Designing a helical minibinder against TsaB

How does a small protein hold on to a surface that is partly greasy and partly charged? The site on TsaB, a tRNA threonylcarbamoyladenosine biosynthesis protein, is mostly helical, with nonpolar side chains and glycines among charged and polar groups. A binder must cover the nonpolar parts without stranding polar groups away from water. Every structure and outcome here is computed, so even plausible effects on binding remain unmeasured predictions.

Target sequence: MSTLLALDTATEACSVALLHDGKVTSHYEVIPRLHAQKLLPMIQQLLADAGTTLQAVDAIAFGRGPGAFTGVRIAIGVVQGLAFALERPVLPVSNLAVLAQRALREHGATQVAAAIDARMDEVYWGCYRETAGEMRLVGAEAVLPPESAALPADADGEWFGAGTGWGYGERIAVSLSGQDAGMLPHAEDLLTLARFAWERGEAIVADEAQPVYLRDKVATPKAR

Starting binder, 87 residues: NKIDEQLEKAQEQLKEAIESMTIAQEIIDAVEEKLEKEEKDSKKYKKKKETLKFLKELFFILEDTKPKLIAYIVKLEEKKEEEEKKQ

Here is the predicted structure of the unmutated complex.
């Protein structure tokens, strides 16, 4: 049986989850500006509660974005540090996918339009459909104006809106069966996605861990 | 009461900050040991060095937070002592 550690700090939530001996445990806190202070103690407490140690962990999963820049950097830096120290592979997971997976778990939503407020009148956007308990991306993740957000062309059935991007309201002209604009990524759902990726052999070396920001900014100050 | 709750919360935050610094230092030490074994200027060496720089910056943030929490706890303890003298 594999032991997987998951962590996420891409939003105001700080959460950790562990799969160990077939049992899932997690801790989740909404702690703006406290991620640096709380993440590592939360991991230590999680392992203690499970009666295990970091040495038992086979792979470390993390939210690779999109999300808040500083929070995504904290997740990646901690994951790389742990993975280098332990000589373990990592499992990057989209934070949009985590929202979709959480909506499946909490609302039974099998089709989810995940949206994270990207600031500056934009949303991080991704549409997901359930397959055998795993929320899978339909099309591509994007950063776009709320007015440009759309469901897939073959969008039959009911769609649920998950995440803070839904705070843009009617500017997202999409028909939903329900929504939760307060939903944040949770490491328990990250862990579910990571387990599927682990079983497919999709873990990568820690050196290759990188954030996905999606915002394509080409304008930089002129070099001399 | 309210002061007692604030004090307990502040003391827990201080414990968490100290614990986080301890764990971060352990990770830093372990990464430094691995870094010494890497071929200098390799891609792996440079990546570990970047990660190490970040971990040290994280440690520095925690180190700055610690005295602020201590000062706050001292103020709460003084306030609690004053309230108890009124009883």

All mutations are in the binder, which meets the target with two helices. Each trial is compared with the incumbent, the best design so far.

What do p.Lys47Tyr and p.Phe54Trp do on helix 2? Lys47 rests against target Phe84 and Asp207, and Phe54 against target Arg73, Ile74 and Gly77.

Result: The variant underperforms badly in silico. Tyr47 keeps only target Asp207 and Trp54 only target Arg73, while binder Ile27 leaves target Leu40. Together the larger rings may unseat the helices, though neither can be blamed alone.

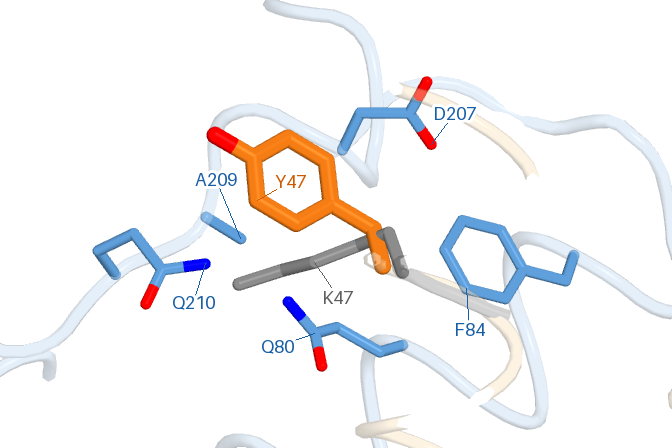
Mutation p.Lys47Tyr near target Phe84 and Asp207, with the old side chain gray, the new one orange and target residues blue. Throughout, dashed lines are the polar contacts of just the one model drawn; only those that persist from model to model count as bonds in the text.

How do p.Ser20Gln and p.Leu62Phe fare? Ser20, on helix 1, hydrogen-bonds to the backbone of target Ala36 and touches target Gln37 and Pro41. Leu62, on helix 2, also meets that glutamine.

Result: By the model, binding is far less likely, and no reliable complex emerges. Serine fits close against a backbone, where glutamine may lack room; the phenylalanine could add crowding.

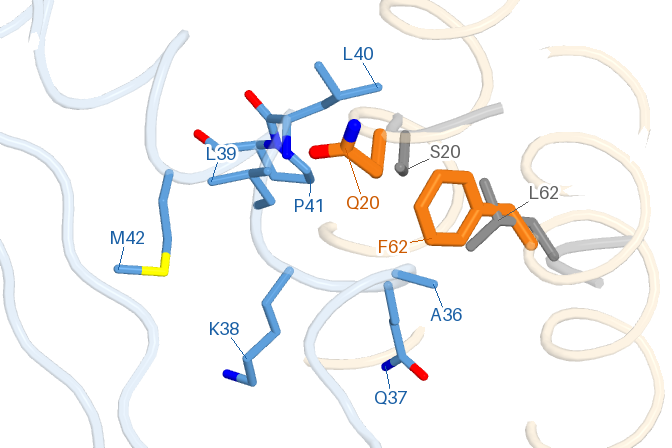
Mutations p.Ser20Gln and p.Leu62Phe, laid onto the earlier pose near target Ala36, Gln37 and Pro41.

What about p.Glu19Pro with p.Ser20Asn? These neighbours both touch target Pro41, and Ser20 supplies the bond to the target backbone.

Result: The modelled interface deteriorates sharply, leaving the binder's position uncertain. Proline lacks the amide hydrogen a helix needs, and asparagine may again overfill the serine's place.

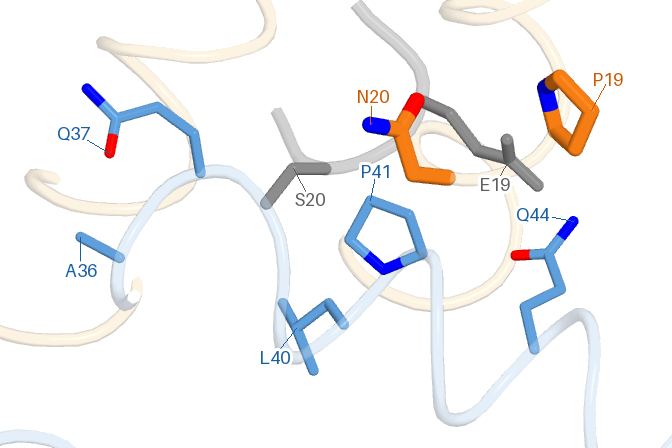
Mutations p.Ser20Asn and p.Glu19Pro beside target Ala36, Gln37 and Pro41.

What follows from p.Glu19Lys, p.Ala24Val and p.Lys48Ser? On helix 1, Glu19 meets target Pro41 and Ala24 grazes target Leu40. On helix 2, Lys48 lies against target Phe84.

Result: This design is much less likely to bind, by the model, and has no dependable placement. Charge reversal, a branched valine in a helix and a shortened side chain are all possible causes.

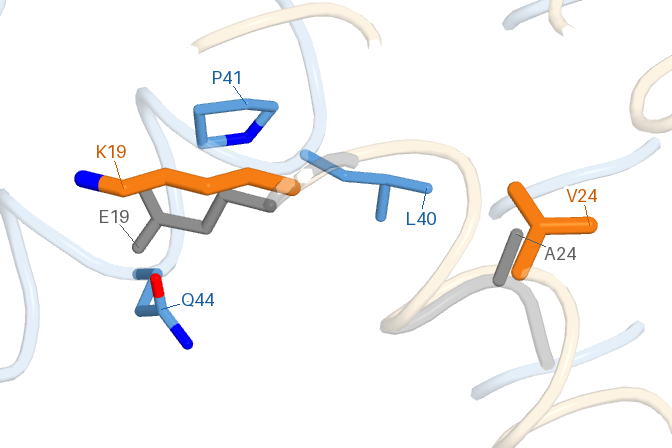
Mutations p.Glu19Lys and p.Ala24Val near target Leu40, Pro41 and Gln44.

How do p.Ile23Leu and p.Lys48Tyr compare? Ile23, on helix 1, contacts target Leu40 and Gln44, while Lys48 contacts target Phe84.

Result: The pair underperforms in silico. Both new residues keep the same partners, so the contacts do not explain the decline.

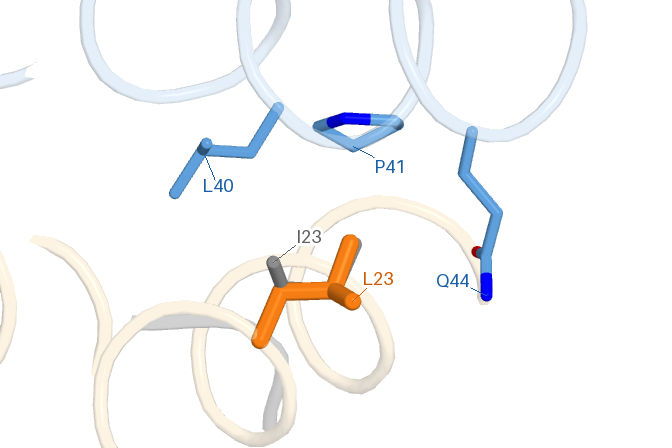
Mutation p.Ile23Leu beside target Leu40, Pro41 and Gln44.

What happens with p.Gln13Glu and p.Lys48Gly? Gln13, on helix 1, hydrogen-bonds through its backbone to target Gln37, and Lys48 leans on target Phe84.

Result: The modelled interface deteriorates. Glu13 retains the bond, but Gly48 scarcely reaches target Phe84. That ring loses binder Thr51 and meets binder Val31, Lys34 and Leu35 instead, a repacking that may be less favorable here.

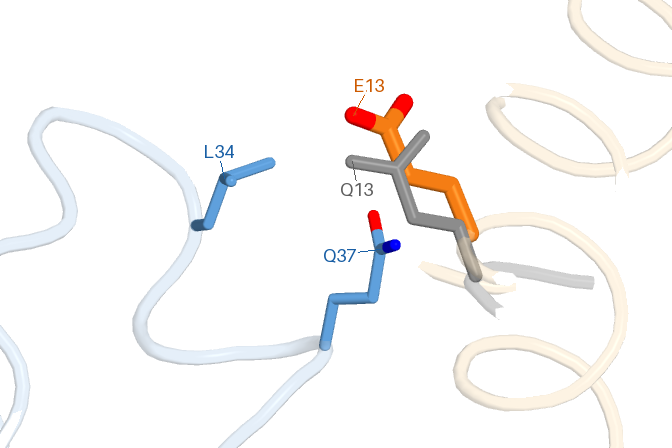
Mutation p.Gln13Glu near target Leu34 and Gln37.

What is the effect of p.Glu16Gln, p.Leu55Glu and p.Leu58Gln? Glu16, on helix 1, forms a salt bridge with target Lys38. On helix 2, Leu55 brushes target Gly77 and Gly81, and Leu58 contacts target Ala36.

Result: Predicted binding becomes far less likely, with no trustworthy arrangement of the chains. Removing a paired charge while putting polar groups on a nonpolar face is probably costly.

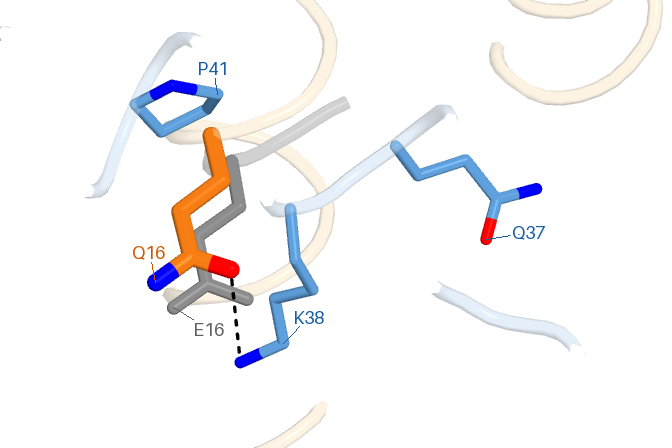
Mutation p.Glu16Gln near target Gln37, Lys38 and Pro41.

How do p.Glu19Leu and p.Lys44Arg perform? Glu19 sits against target Pro41, and Lys44, on helix 2, only just reaches target Asp207.

Result: The variant outperforms the starting design in silico and becomes the incumbent. Leu19 contacts target Pro41 and Gln44, while Arg44 forms a salt bridge with target Asp207. Leucine plausibly suits the nonpolar proline ring, and arginine's broad charged tip suits a carboxylate. Either or both could be responsible.

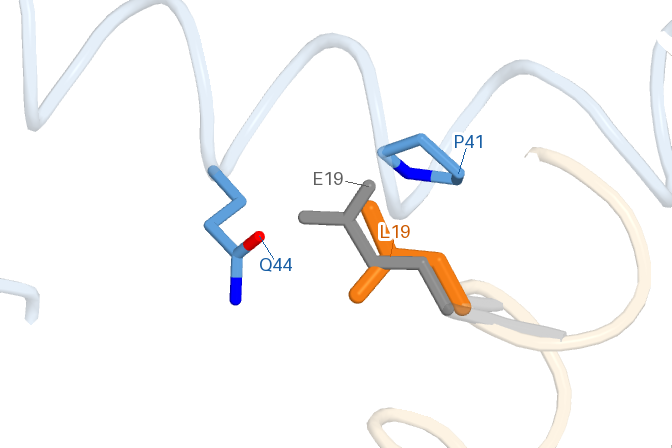
Mutation p.Glu19Leu beside target Pro41 and Gln44.

What comes of p.Ile27Ala and p.Leu55Ala? Ile27, on helix 1, nestles against target Leu40, Gly81 and Leu82. Leu55 lightly touches target Gly77 and Gly81.

Result: The design falls far below the incumbent in silico, and its placement is unreliable. Target glycines offer no side chains to fill space, so two alanines probably leave a hollow and may loosen the binder's own core.

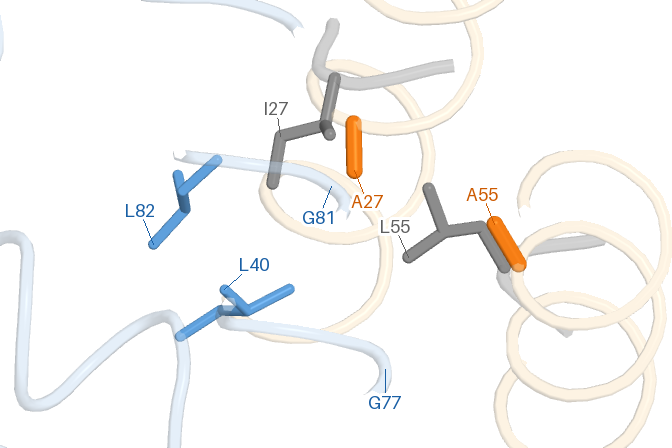
Mutations p.Ile27Ala and p.Leu55Ala, laid onto the earlier pose near target Leu40, Gly77, Gly81 and Leu82.

Where do p.Lys47Gln and p.Leu62Met lead? Lys47 spans target Phe84 and Asp207, and Leu62 meets target Gln37.

Result: The model finds binding less likely. Met62 keeps its partner, but Gln47 touches only target Asp207. Losing a positive charge near that acid may matter, as may methionine's flexibility.

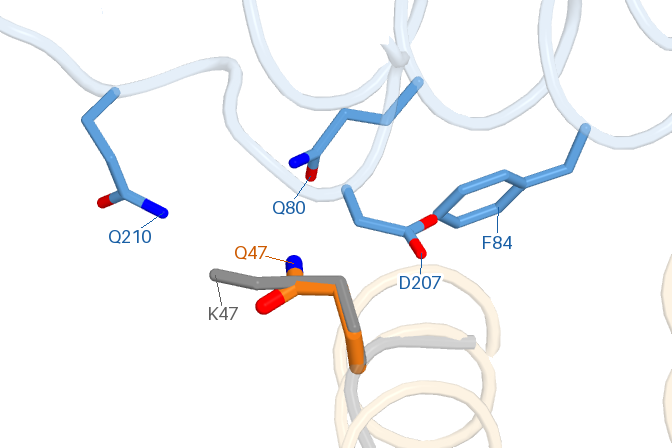
Mutation p.Lys47Gln near target Phe84 and Asp207.

And p.Glu16Phe with p.Arg44Glu? Glu16 pairs with target Lys38, and Arg44 with target Asp207.

Result: The modelled interface deteriorates severely, and no convincing complex forms. Neither replacement can make the old salt bridge, and Glu44 probably repels the target aspartate.

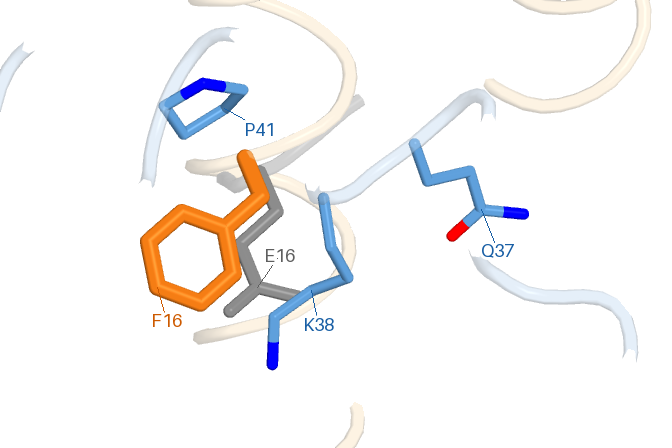
Mutation p.Glu16Phe near target Gln37, Lys38 and Pro41.

What do p.Gln13Met and p.Ala17His change on helix 1? Gln13 bonds through its backbone to target Gln37, which Ala17 only skims.

Result: In silico, the variant underperforms by a wide margin. Met13 keeps the bond and His17 now presses against target Gln37. The contacts offer no clear explanation, although histidine may crowd this spot.

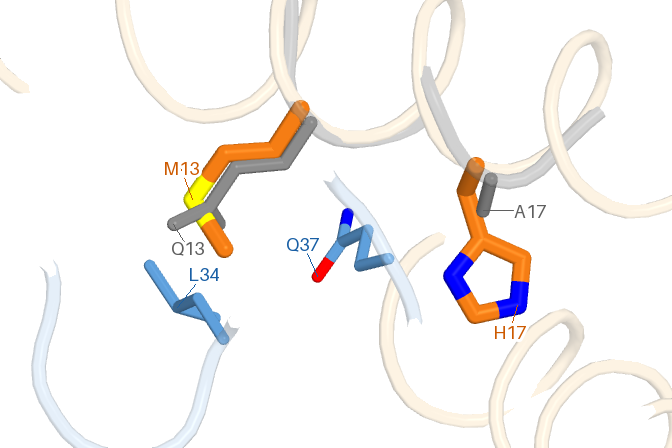
Mutations p.Gln13Met and p.Ala17His near target Leu34 and Gln37.

How do p.Gln13Glu, p.Phe54Trp and p.Ile61Tyr behave together? Gln13 bonds to target Gln37, Phe54 covers target Arg73, Ile74 and Gly77, and Ile61, on helix 2, has no lasting target contact.

Result: The modelled interface improves, and all three enter the incumbent. Trp54 extends its coverage to target Val78 and Tyr61 reaches target Ala36, while Glu13 loses the backbone bond. Added aromatic surface may be the benefit. Glu13 and Trp54 each appeared in an earlier unsuccessful pair, so accompanying mutations evidently matter.

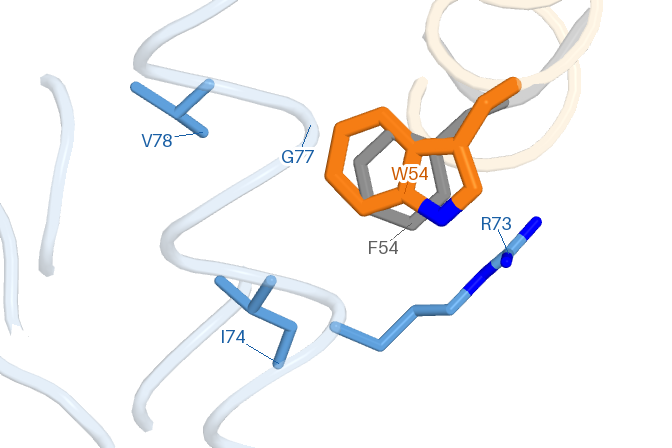
Mutation p.Phe54Trp beside target Arg73, Ile74, Gly77 and Val78.

What happens with p.Glu16Asp and p.Ala17Thr? Glu16 both touches and forms a salt bridge with target Lys38, and Ala17 grazes target Gln37.

Result: This variant is more likely to bind, by the model, and takes over as incumbent. Asp16 keeps the bridge, and Thr17 remains a light contact. Binder Glu12 now also pairs with target Lys38, and binder Glu13 settles against target Leu34. The shorter acid may let the lysine be shared, though threonine could contribute.

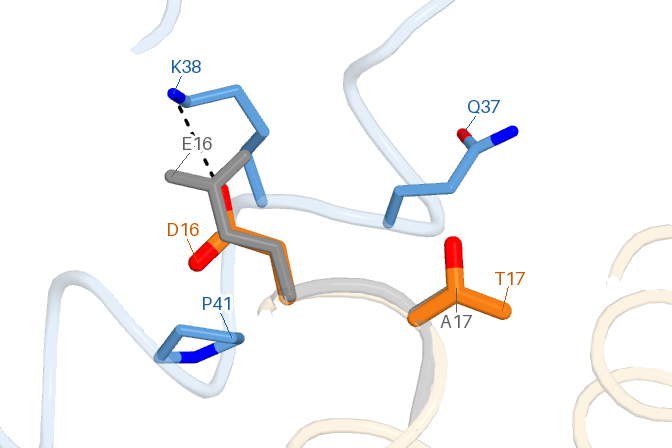
Mutations p.Glu16Asp and p.Ala17Thr near target Gln37, Lys38 and Pro41.

What do p.Glu36Ala, p.Lys48Gly and p.Trp54Phe bring? Binder Glu36, on helix 1, makes no persistent target contact. Lys48 meets target Phe84, and Trp54 covers target Arg73, Ile74, Gly77 and Val78.

Result: The variant roughly matches the incumbent in silico and is not kept. Phe54 gives up target Val78, and Gly48 hardly touches target Phe84. The binder's Arg44 salt bridge and Thr51 hydrogen bond to target Gln80 disappear, but its Val31 and Lys34 reach target Phe84, perhaps compensating.

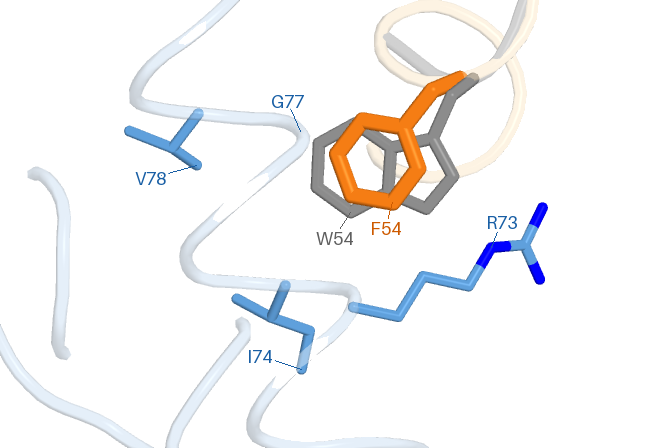
Mutation p.Trp54Phe beside target Arg73, Ile74, Gly77 and Val78.

What about p.Glu5Arg and p.Glu36Ala? Both glutamates lie on helix 1 without steady target contacts.

Result: The modelled interface is essentially unchanged, and the incumbent stays. Neither replacement engages the target, which probably explains the indifference.

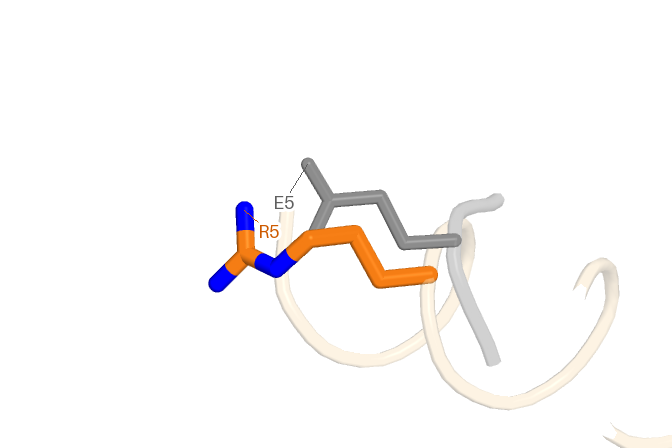
Mutation p.Glu5Arg, with no target residue close enough to draw.

The best design overall carries p.Gln13Glu, p.Glu16Asp, p.Ala17Thr, p.Glu19Leu, p.Lys44Arg, p.Phe54Trp and p.Ile61Tyr. It far outperforms the starting design in silico, with a confidently predicted interface in which Tyr61 also hydrogen-bonds to target Gln37.

Final binder: NKIDEQLEKAQEELKDTILSMTIAQEIIDAVEEKLEKEEKDSKRYKKKKETLKWLKELFFYLEDTKPKLIAYIVKLEEKKEEEEKKQ

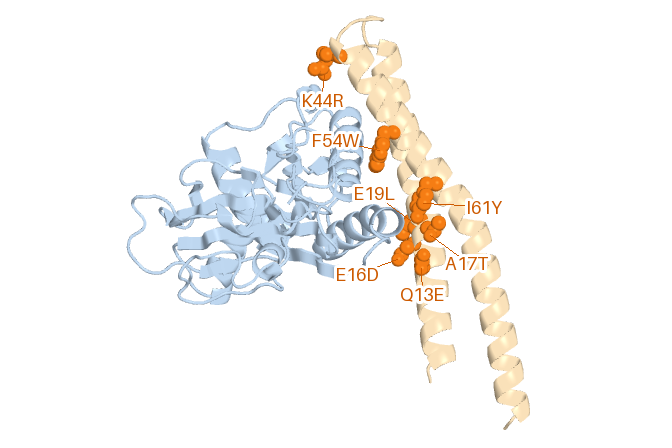
The final complex, target pale blue and binder pale orange, with side chains that differ from the start as orange spheres.

What does TsaB want from a binder? The predictions favor a nonpolar centre with matched charges at its edges, though mutations always came in groups, so single preferences are inferred. Binder Leu19, Ile23, Ile27 and Val31 cover the target around Leu40, Pro41, Gly81 and Leu82. An aromatic residue at binder position 54, tryptophan or phenylalanine, lies over target Ile74 and Gly77, while binder Leu58, Tyr61 and Leu62 surround target Ala36 and Gln37. Small polar residues supply hydrogen bonds: binder Ser20 to the target Ala36 backbone, and binder Thr51 to target Gln80. Acids at binder positions 12 and 16 face target Lys38, while binder Arg44 and Lys47 face target Asp207 and binder Lys34 pairs with target Glu87.

The predictions argue against enlarging binder Ser20, placing proline in helix 1, shrinking binder Ile27 and Leu55, making binder Leu55 and Leu58 polar, or removing the complementary charges at binder positions 16 and 44.